Target, a DUF2383 domain-containing protein from a Spirochaetota bacterium: MNQSTLHNGFTGYRQNVQEADRIMRERMLQCIKKLHEKNLHCLNEAKSHGKEKLFSEIETMHKRLEKFEQEINKQPIAHFKLEGLDQSDEDKLKMIEEKIERLAQECGDIIDNLSCSQVDTHIIEQYTRIASHLRLAERLYHERMMILKKAMVFG

Starting minibinder: MEEEVLEAAEEIEEILEEGDVDPDDYDRILSRLDELIEELEDGDEDLRDALKDLREAAAYARENGGSAAVALLPQVRTYIFVLR

The two are predicted to dock like this:
């Protein structure tokens, strides 16, 4: 079979906006679910070690993850038209998605390396790093949705 | 141009890591951010918006101090992370 008869599977938004969007949302929800699980583990460890100073940070993180998860899940059912996105839009979406995934992965790495044997101020500092990463990821997710809505305008 | 923004973010990180950030330090940070935002006026809109977000955070930290000032460093580090 030569290359002139093959249809390369395109994963970009210009080939199948609906599928690309679904895949990205599922990846984000999976990352958030993992962070929820790790945050609960941190809560249980903090309780076992009597580290009450951490409870506020862990509770705040839980609420932040819930909010982000709800934002992703409430995306309306919509039809997307390819003609609403140009190559520049697709390039932006790819960069945004890469940044969001890197931020989410780093959050997971940070929380995986936490231990209640560490000094409380260090643990709180790491929670502050995670919160900052999630804040940017949430903003980038919103920007992503604004770009995708351009495709809906033509539909 | 991402290299120039990364270098600026790293300079800002150094200022913030020394602690006891005074109004002159904030003025330097804000001035550096304004300079970069203007250089990107015709360029990468996403990068320019990121710099505007950072500028807004720095201005808020300058005005409010306390926890707002403490939160600025991790925000700068978040941008360094995504730019690398």
């Amino acid at each position: 079979m030569n290359q002139s008869t093959l249809h390369n599977g395109f994963t970009g938004y210009r080939q199948n906006v609906q599928e690309a969007d679904r895949i990205m949302r599922e990846r984000m929800l999976q990352c958030i679910k993992k962070l929820h699980e790790k945050n609960l583990h941190c809560l249980n460890e903090a309780k076992s070690h009597g580290k009450e100073k951490l409870f506020s940070e862990i509770e705040t993180m839980h609420k932040r993850l819930e909010k982000f998860e709800q934002e992703i899940n409430k995306q309306p059912i919509a039809h997307f038209k390819l003609e609403g996105l140009d190559q520049s839009d697709e390039d932006k979406l790819k960069m945004i998605e890469e940044k969001i995934e890197r931020l989410a992965q780093e959050c997971g790495d940070i929380i995986d390396n936490l231990s209640c044997s560490q000094v409380d101020t260090h643990i709180i500092e790491q929670y502050t790093r995670i919160a900052s990463h999630l804040r940017l990821a949430e903003r980038l997710y919103h920007e992503r949705m604004m770009i995708l809505k351009k495709a809906m305008v033509f539909g | 141009m991402e290299e120039e923004v990364l270098e600026a973010a790293e300079e800002i990180e150094e200022i913030l890591e020394e602690g006891d950030v005074d109004p002159d330090d904030y003025d330097r940070i804000l001035s550096r951010l304004d300079e970069l935002i203007e250089e990107l006026e015709d360029g990468d809109e996403d990068l320019r918006d990121a710099l505007k977000d950072l500028r807004e955070a720095a201005a808020y930290a300058r005005e409010n101090g306390g926890s707002a000032a403490v939160a600025l460093l991790p925000q700068v580090r978040t941008y360094i992370f995504v730019l690398r």

Every structure and binding effect described here is a computational prediction, with no measurement behind it.

What happens in the first round, when the starting binder receives p.Asp46Leu/p.Tyr60Asp?

Result: The variant is predicted to bind more tightly and becomes the template. On the binder's third helix, Asp46 sat near the target's Glu143, one negative charge beside another. Leu46 instead rests against Glu143 and the target's Ile96, and binder Val82 now reaches target Lys99. Position 60 makes no lasting contact either way. Replacing repulsion with nonpolar contact is the likely benefit, though the substitutions are not tested separately.

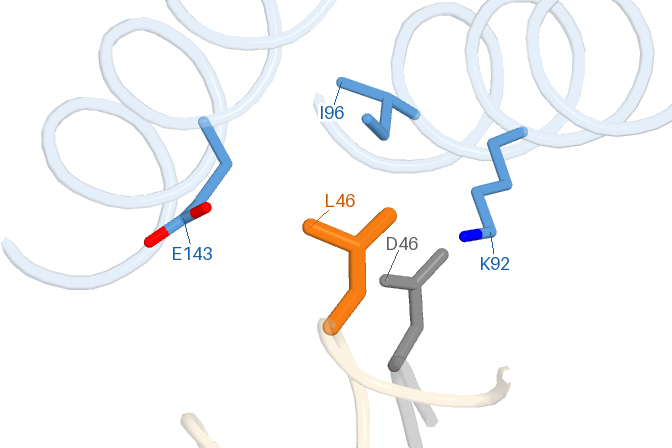
The p.Asp46Leu substitution beside target Lys92, Ile96 and Glu143, with the old side chain gray, the new one orange and target residues blue. Each close-up shows one of several predicted models, with close polar atoms joined by dashes; the text counts only contacts that most of the models share.

How does the new template respond to p.Val82Ile/p.Arg84Ile?

Result: Predicted binding is much weaker, and the binder cannot be placed reliably. Val82, on its fourth helix, lay against target Lys99, Leu103 and Leu136, with a backbone hydrogen bond to Arg102. The binder's terminal Arg84 only grazed Arg102. Isoleucine may crowd the site that valine fills, but either substitution could be responsible.

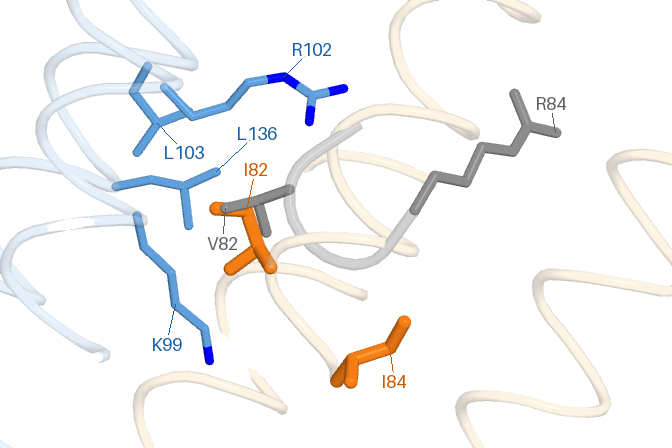
The p.Val82Ile/p.Arg84Ile substitutions with target Lys99, Arg102, Leu103 and Leu136.

What does p.Glu11Asp/p.Glu18Ala do on the binder's first helix?

Result: Predicted binding is essentially unchanged, and the template is kept. Neither position holds a steady contact with the target before or after, which probably explains why shortening one acidic side chain and removing another matters so little.

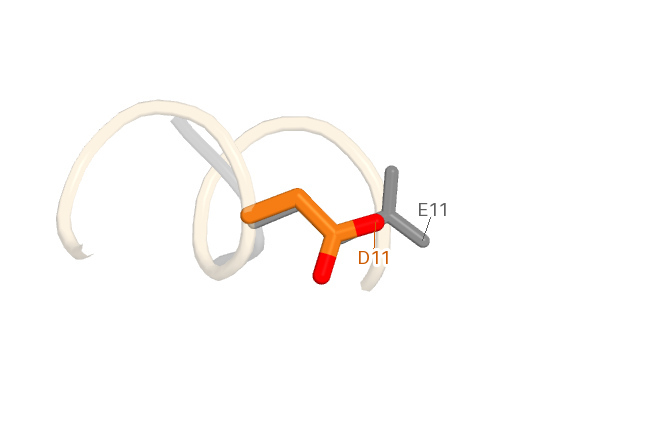
The p.Glu11Asp substitution, with no target residue near enough to be drawn.

What comes of p.Phe81Met/p.Arg84Lys?

Result: This design is predicted to bind far more weakly, with no dependable placement on the target. Phe81, on the binder's fourth helix, lay against target Arg102, Leu103 and Glu106 and made a backbone hydrogen bond to Arg102. Flexible methionine may be a poor stand-in for its rigid ring. Arg84 had little contact to lose, although its replacement cannot be cleared of a role.

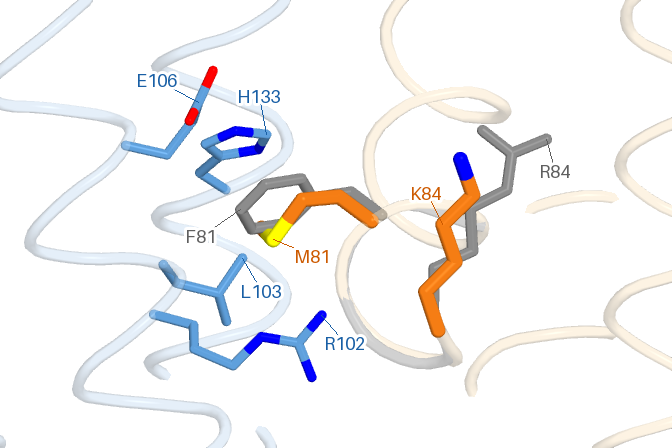
The p.Phe81Met/p.Arg84Lys substitutions with target Arg102, Leu103, Glu106 and His133.

How does p.Gln75Ala/p.Thr78Asn fare, earlier along the fourth helix?

Result: Much weaker binding is predicted, and the bound arrangement becomes uncertain. Binder Gln75 hydrogen-bonded to target Arg135. Binder Thr78 hydrogen-bonded to target Ser132 and His133 while nestling against both and Leu136. Alanine cannot make a side-chain hydrogen bond, and asparagine's amide may not fit where a hydroxyl did, so both are plausible causes.

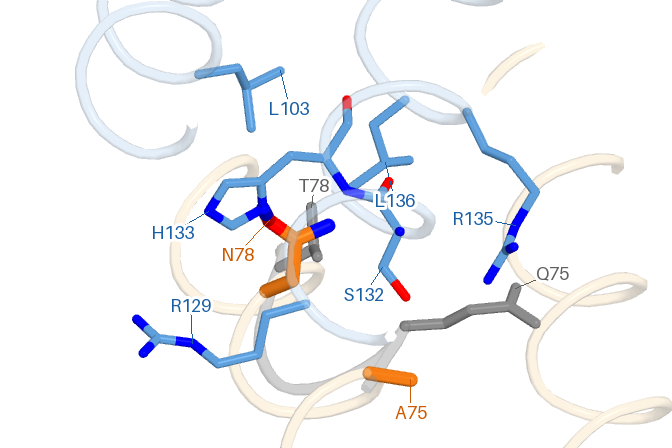
The p.Gln75Ala/p.Thr78Asn substitutions with target Leu103, Arg129, Ser132, His133, Arg135 and Leu136.

What is the effect of p.Glu2Pro/p.Val82Tyr?

Result: The binder is predicted to bind more weakly. Proline at position 2, in the first helix, gives up a salt bridge to target Lys99. Tyr82 keeps contact with target Lys99 and Leu136 and reaches Leu140, but loses Leu103, and its backbone hydrogen bond moves from Arg102 to Lys99. The ring may be too large to sit as valine does, and the missing salt bridge may also contribute.

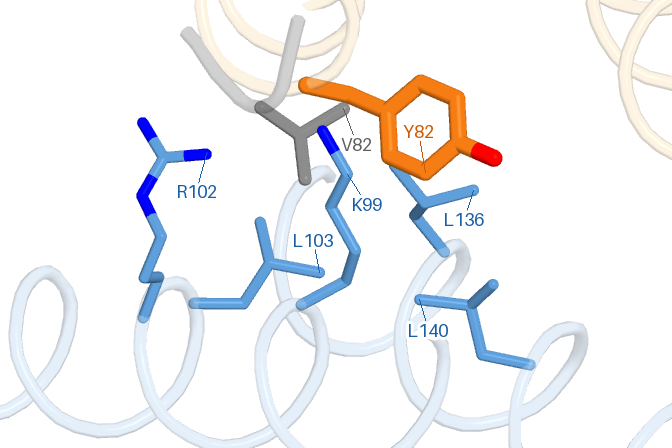
The p.Val82Tyr substitution with target Lys99, Arg102, Leu103, Leu136 and Leu140.

What does p.Phe81Leu do by itself?

Result: Predicted binding weakens sharply, leaving no trustworthy model of the complex. Leucine is hydrophobic too, but it is smaller and lacks a flat face. In this template, it apparently cannot replace the ring against target Arg102, Leu103 and Glu106.

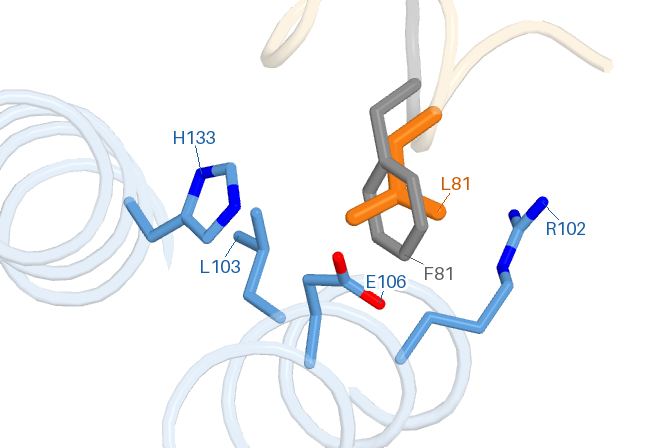
The p.Phe81Leu substitution with target Arg102, Leu103, Glu106 and His133.

And what about p.Phe81Tyr?

Result: This variant is also predicted to bind far more weakly, and its position on the target is unresolved. Tyrosine keeps the ring and adds only a hydroxyl, so aromatic character is not enough. The site beside target Leu103 may lack room or a partner for that polar tip.

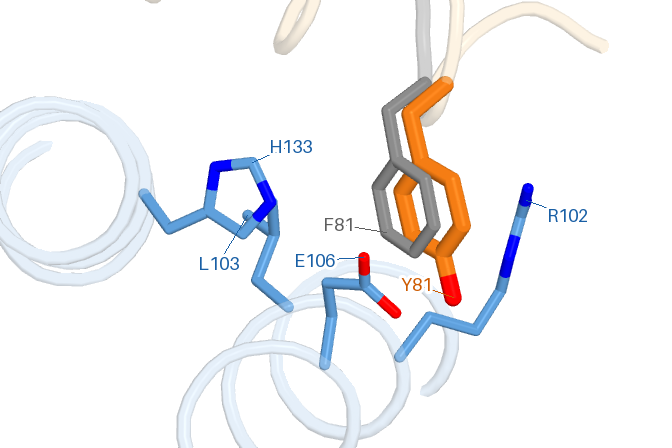
The p.Phe81Tyr substitution with target Arg102, Leu103, Glu106 and His133.

Where does p.Leu46Gly/p.Thr78Val lead?

Result: It leads to much weaker predicted binding. Gly46 makes a backbone hydrogen bond to target Glu143 but has no side chain to cover Ile96. Val78 still touches target Ser132, His133 and Leu136, yet lacks the hydroxyl that bonded to the first two. Binder Pro74 also loses its backbone bond to Ser132, while binder Asp44 replaces Asp49 as the like charge near Glu143. The lost nonpolar contact and the lost hydroxyl could each be costly.

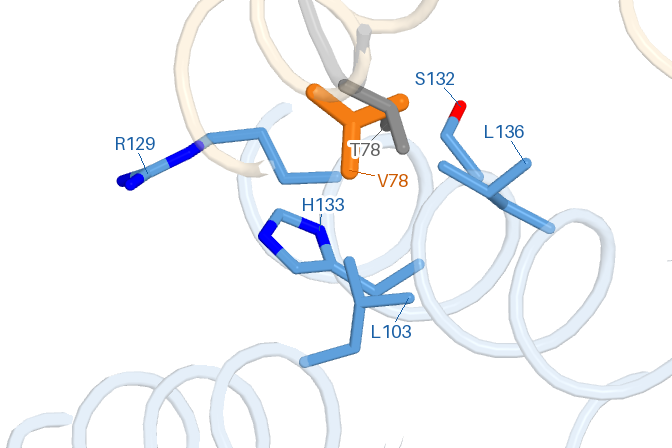
The p.Thr78Val substitution with target Leu103, Arg129, Ser132, His133 and Leu136.

How does the template take p.Asp53Glu/p.Val82Tyr?

Result: The pair is predicted to bind more weakly. On the binder's third helix, Asp53 formed a salt bridge with target Arg135 and leaned on Arg139, whereas the longer Glu53 bridges to both. However, Tyr82 again trades target Leu103 for Leu140. Binder Leu46 shifts from Ile96 and Glu143 to Arg139, and binder Glu2 loses its bridge to Lys99. Weaker predictions with different partners cast suspicion on Tyr82, without isolating it.

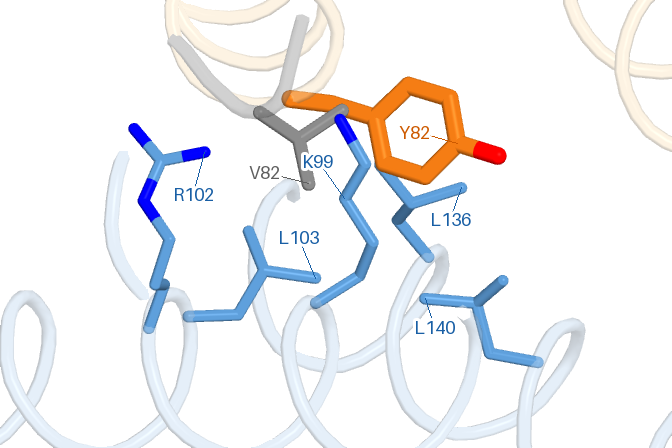
The p.Val82Tyr substitution with target Lys99, Arg102, Leu103, Leu136 and Leu140.

What follows from p.Phe81Arg?

Result: The design is predicted to bind much more weakly, and it docks differently. Arg81 forms a salt bridge with target Glu106, but also brings its positive charge against Arg102 and no longer touches Leu103. The new bridge seems unable to repay the repulsion and lost hydrophobic fit.

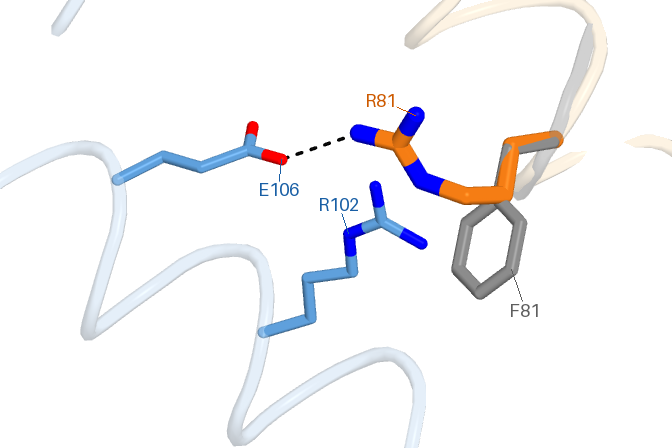
The p.Phe81Arg substitution with target Arg102 and Glu106, the old binder overlaid on the new pose.

What does p.Thr78Ser change?

Result: Tighter binding is predicted, and this variant becomes the template. Binder Ser78 still sits against target Ser132, His133 and Leu136. Its hydrogen bonds now go to His133, including that residue's backbone, instead of being shared with Ser132. Binder Phe81 also gains contact with His133. Dropping the methyl group while keeping the hydroxyl probably lets the helix settle more snugly.

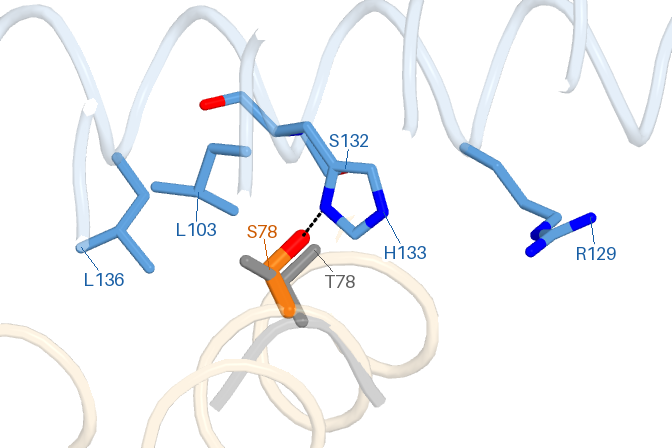
The p.Thr78Ser substitution with target Leu103, Arg129, Ser132, His133 and Leu136.

With Ser78 in place, how does p.Asp49Ser/p.Phe81Ala perform?

Result: Predicted binding falls steeply, and no convincing bound arrangement emerges. Serine at position 49, on the third helix, removes a negative charge near target Glu143, which might be expected to help. Alanine, however, strips away the ring that touched target Arg102, Leu103, Glu106 and His133, making it the likelier cause.

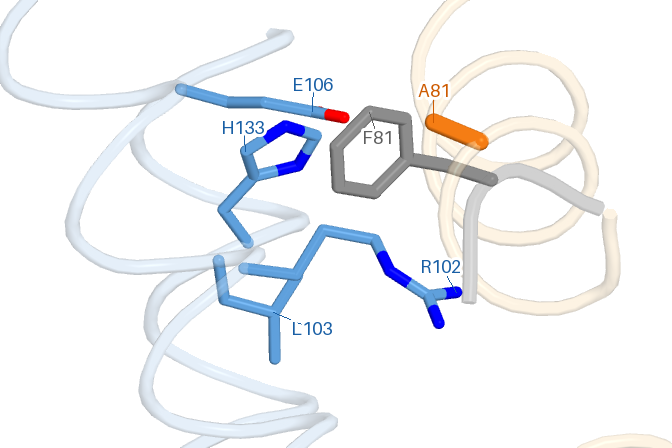
The p.Phe81Ala substitution with target Arg102, Leu103, Glu106 and His133.

What happens on the third helix with p.Leu46Gln/p.Asp49Glu?

Result: The binder is predicted to bind far more weakly. In this template, Leu46 touches target Lys92, Ile96 and Glu143, while the polar Gln46 retains only Ile96. Glu49 keeps the negative charge of Asp49 and merely brushes target Arg139 and Glu143. The result fits a preference for a nonpolar side chain at position 46, though Glu49 may share the blame.

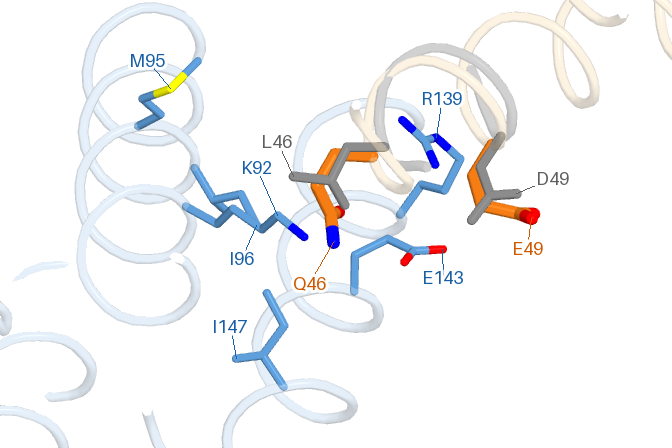
The p.Leu46Gln/p.Asp49Glu substitutions with target Lys92, Met95, Ile96, Arg139, Glu143 and Ile147.

What does p.Phe81Leu/p.Leu83Trp do at the end of the fourth helix?

Result: The combination is predicted to bind more tightly and is carried forward as the template. Leu81 keeps contact with target Leu103 and Glu106 and the backbone bond to Arg102, but no longer lies against Arg102 or His133. Trp83, like the leucine before it, only skims target Lys99. Binder Arg84 gains a backbone hydrogen bond to Arg102, and binder Asp49 is no longer close to Glu143.

Leu81 alone greatly weakened predicted binding in the earlier template, so its effect depends on context. Ser78, Trp83 or both may help seat the helix, but the contacts do not fully explain the reversal.

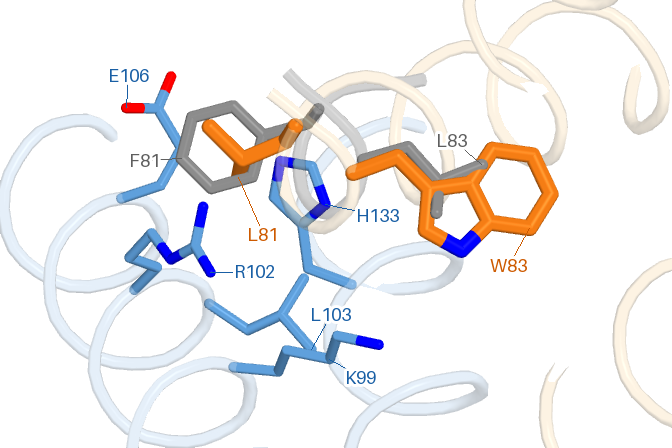
The p.Phe81Leu/p.Leu83Trp substitutions with target Lys99, Arg102, Leu103, Glu106 and His133.

How does this template respond to p.Arg55Gln/p.Arg77Glu?

Result: Its predicted binding becomes much weaker. Neither binder arginine had a stable target contact, and Gln55 makes none. Glu77, on the fourth helix, touches target His133 and forms a salt bridge with Arg129, but approaches the negative Glu106. Meanwhile, binder Asp53 loses Arg135 and Arg139, and binder Leu46 loses Glu143. The charge reversal may pull the third helix out of position.

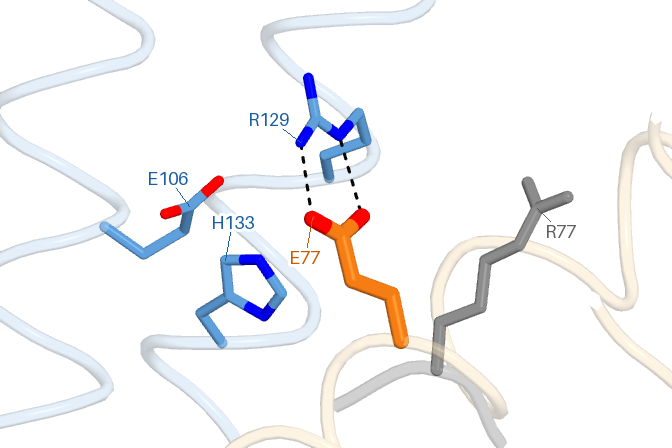
The p.Arg77Glu substitution with target Glu106, Arg129 and His133.

What is the outcome of p.Ala8Thr/p.Pro74Ala?

Result: The variant is predicted to bind more weakly. Position 8, on the first helix, has no persistent target contact. Ala74 preserves proline's contact with target Thr128 and backbone bond to Ser132, and adds Arg129. Despite small gains nearby, binder Asp53 loses Arg135 and Arg139, and binder Ser78 loses Leu136. Proline's rigidity may help orient the fourth helix, although Thr8 could also disturb the fold.

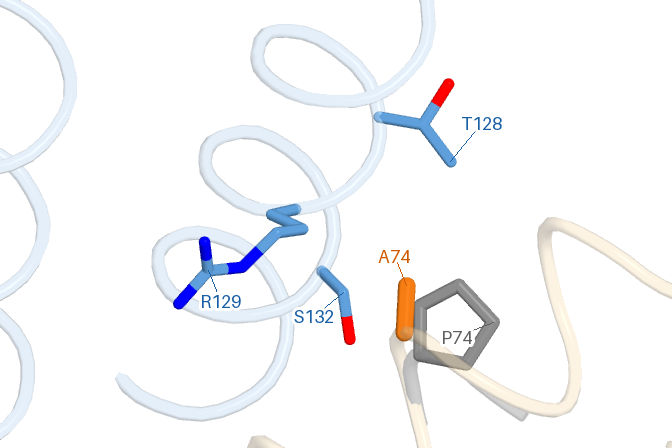
The p.Pro74Ala substitution with target Thr128, Arg129 and Ser132.

The best design overall carries p.Asp46Leu/p.Tyr60Asp/p.Thr78Ser/p.Phe81Leu/p.Leu83Trp. It is predicted to bind far more tightly than the starting binder, with a confidently modelled interface.

Final sequence: MEEEVLEAAEEIEEILEEGDVDPDDYDRILSRLDELIEELEDGDELLRDALKDLREAAADARENGGSAAVALLPQVRSYILVWR

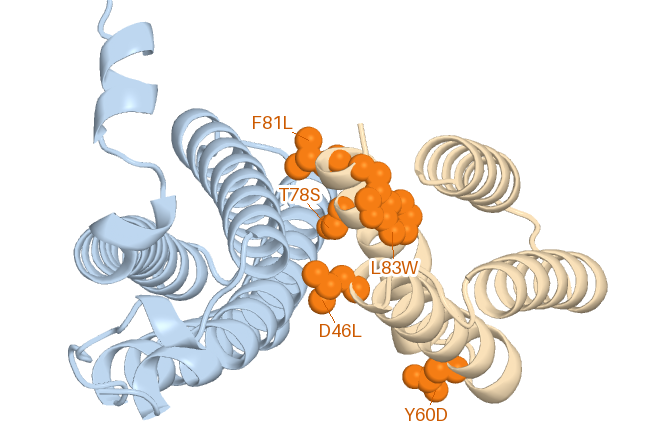
The final complex, with the target pale blue, the binder pale orange and side chains that differ from the start as orange spheres.

What does this target want from a binder?

The predictions favor a closely fitted fourth helix, with a small hydroxyl-bearing serine at binder position 78 to bond with target Ser132 and His133. They favor compact valine at 82 against target Leu103 and Leu136, and a hydrophobic residue at 81 beside Leu103 and Glu106. That residue is phenylalanine, or leucine when accompanied by Ser78 and Trp83. In the final model, binder Pro74 and Gln75 make backbone bonds to Ser132, and binder Tyr79 touches Leu136 and bonds to Arg139. The backbones of binder residues 81, 82 and 84 engage target Arg102.

On the third helix, the predictions favor nonpolar leucine at 46 against target Lys92, Ile96 and Glu143, with Asp53 pairing with target Arg135 and Arg139.

They argue against tyrosine or arginine at 81. Less directly, because those substitutions came in pairs, they disfavor methionine or alanine at 81, larger residues at 82, losing the hydroxyl at 78, glycine or polar residues at 46, alanine at 74 and glutamate at 77. Throughout, a new salt bridge does not rescue predicted binding when the established fit is disturbed.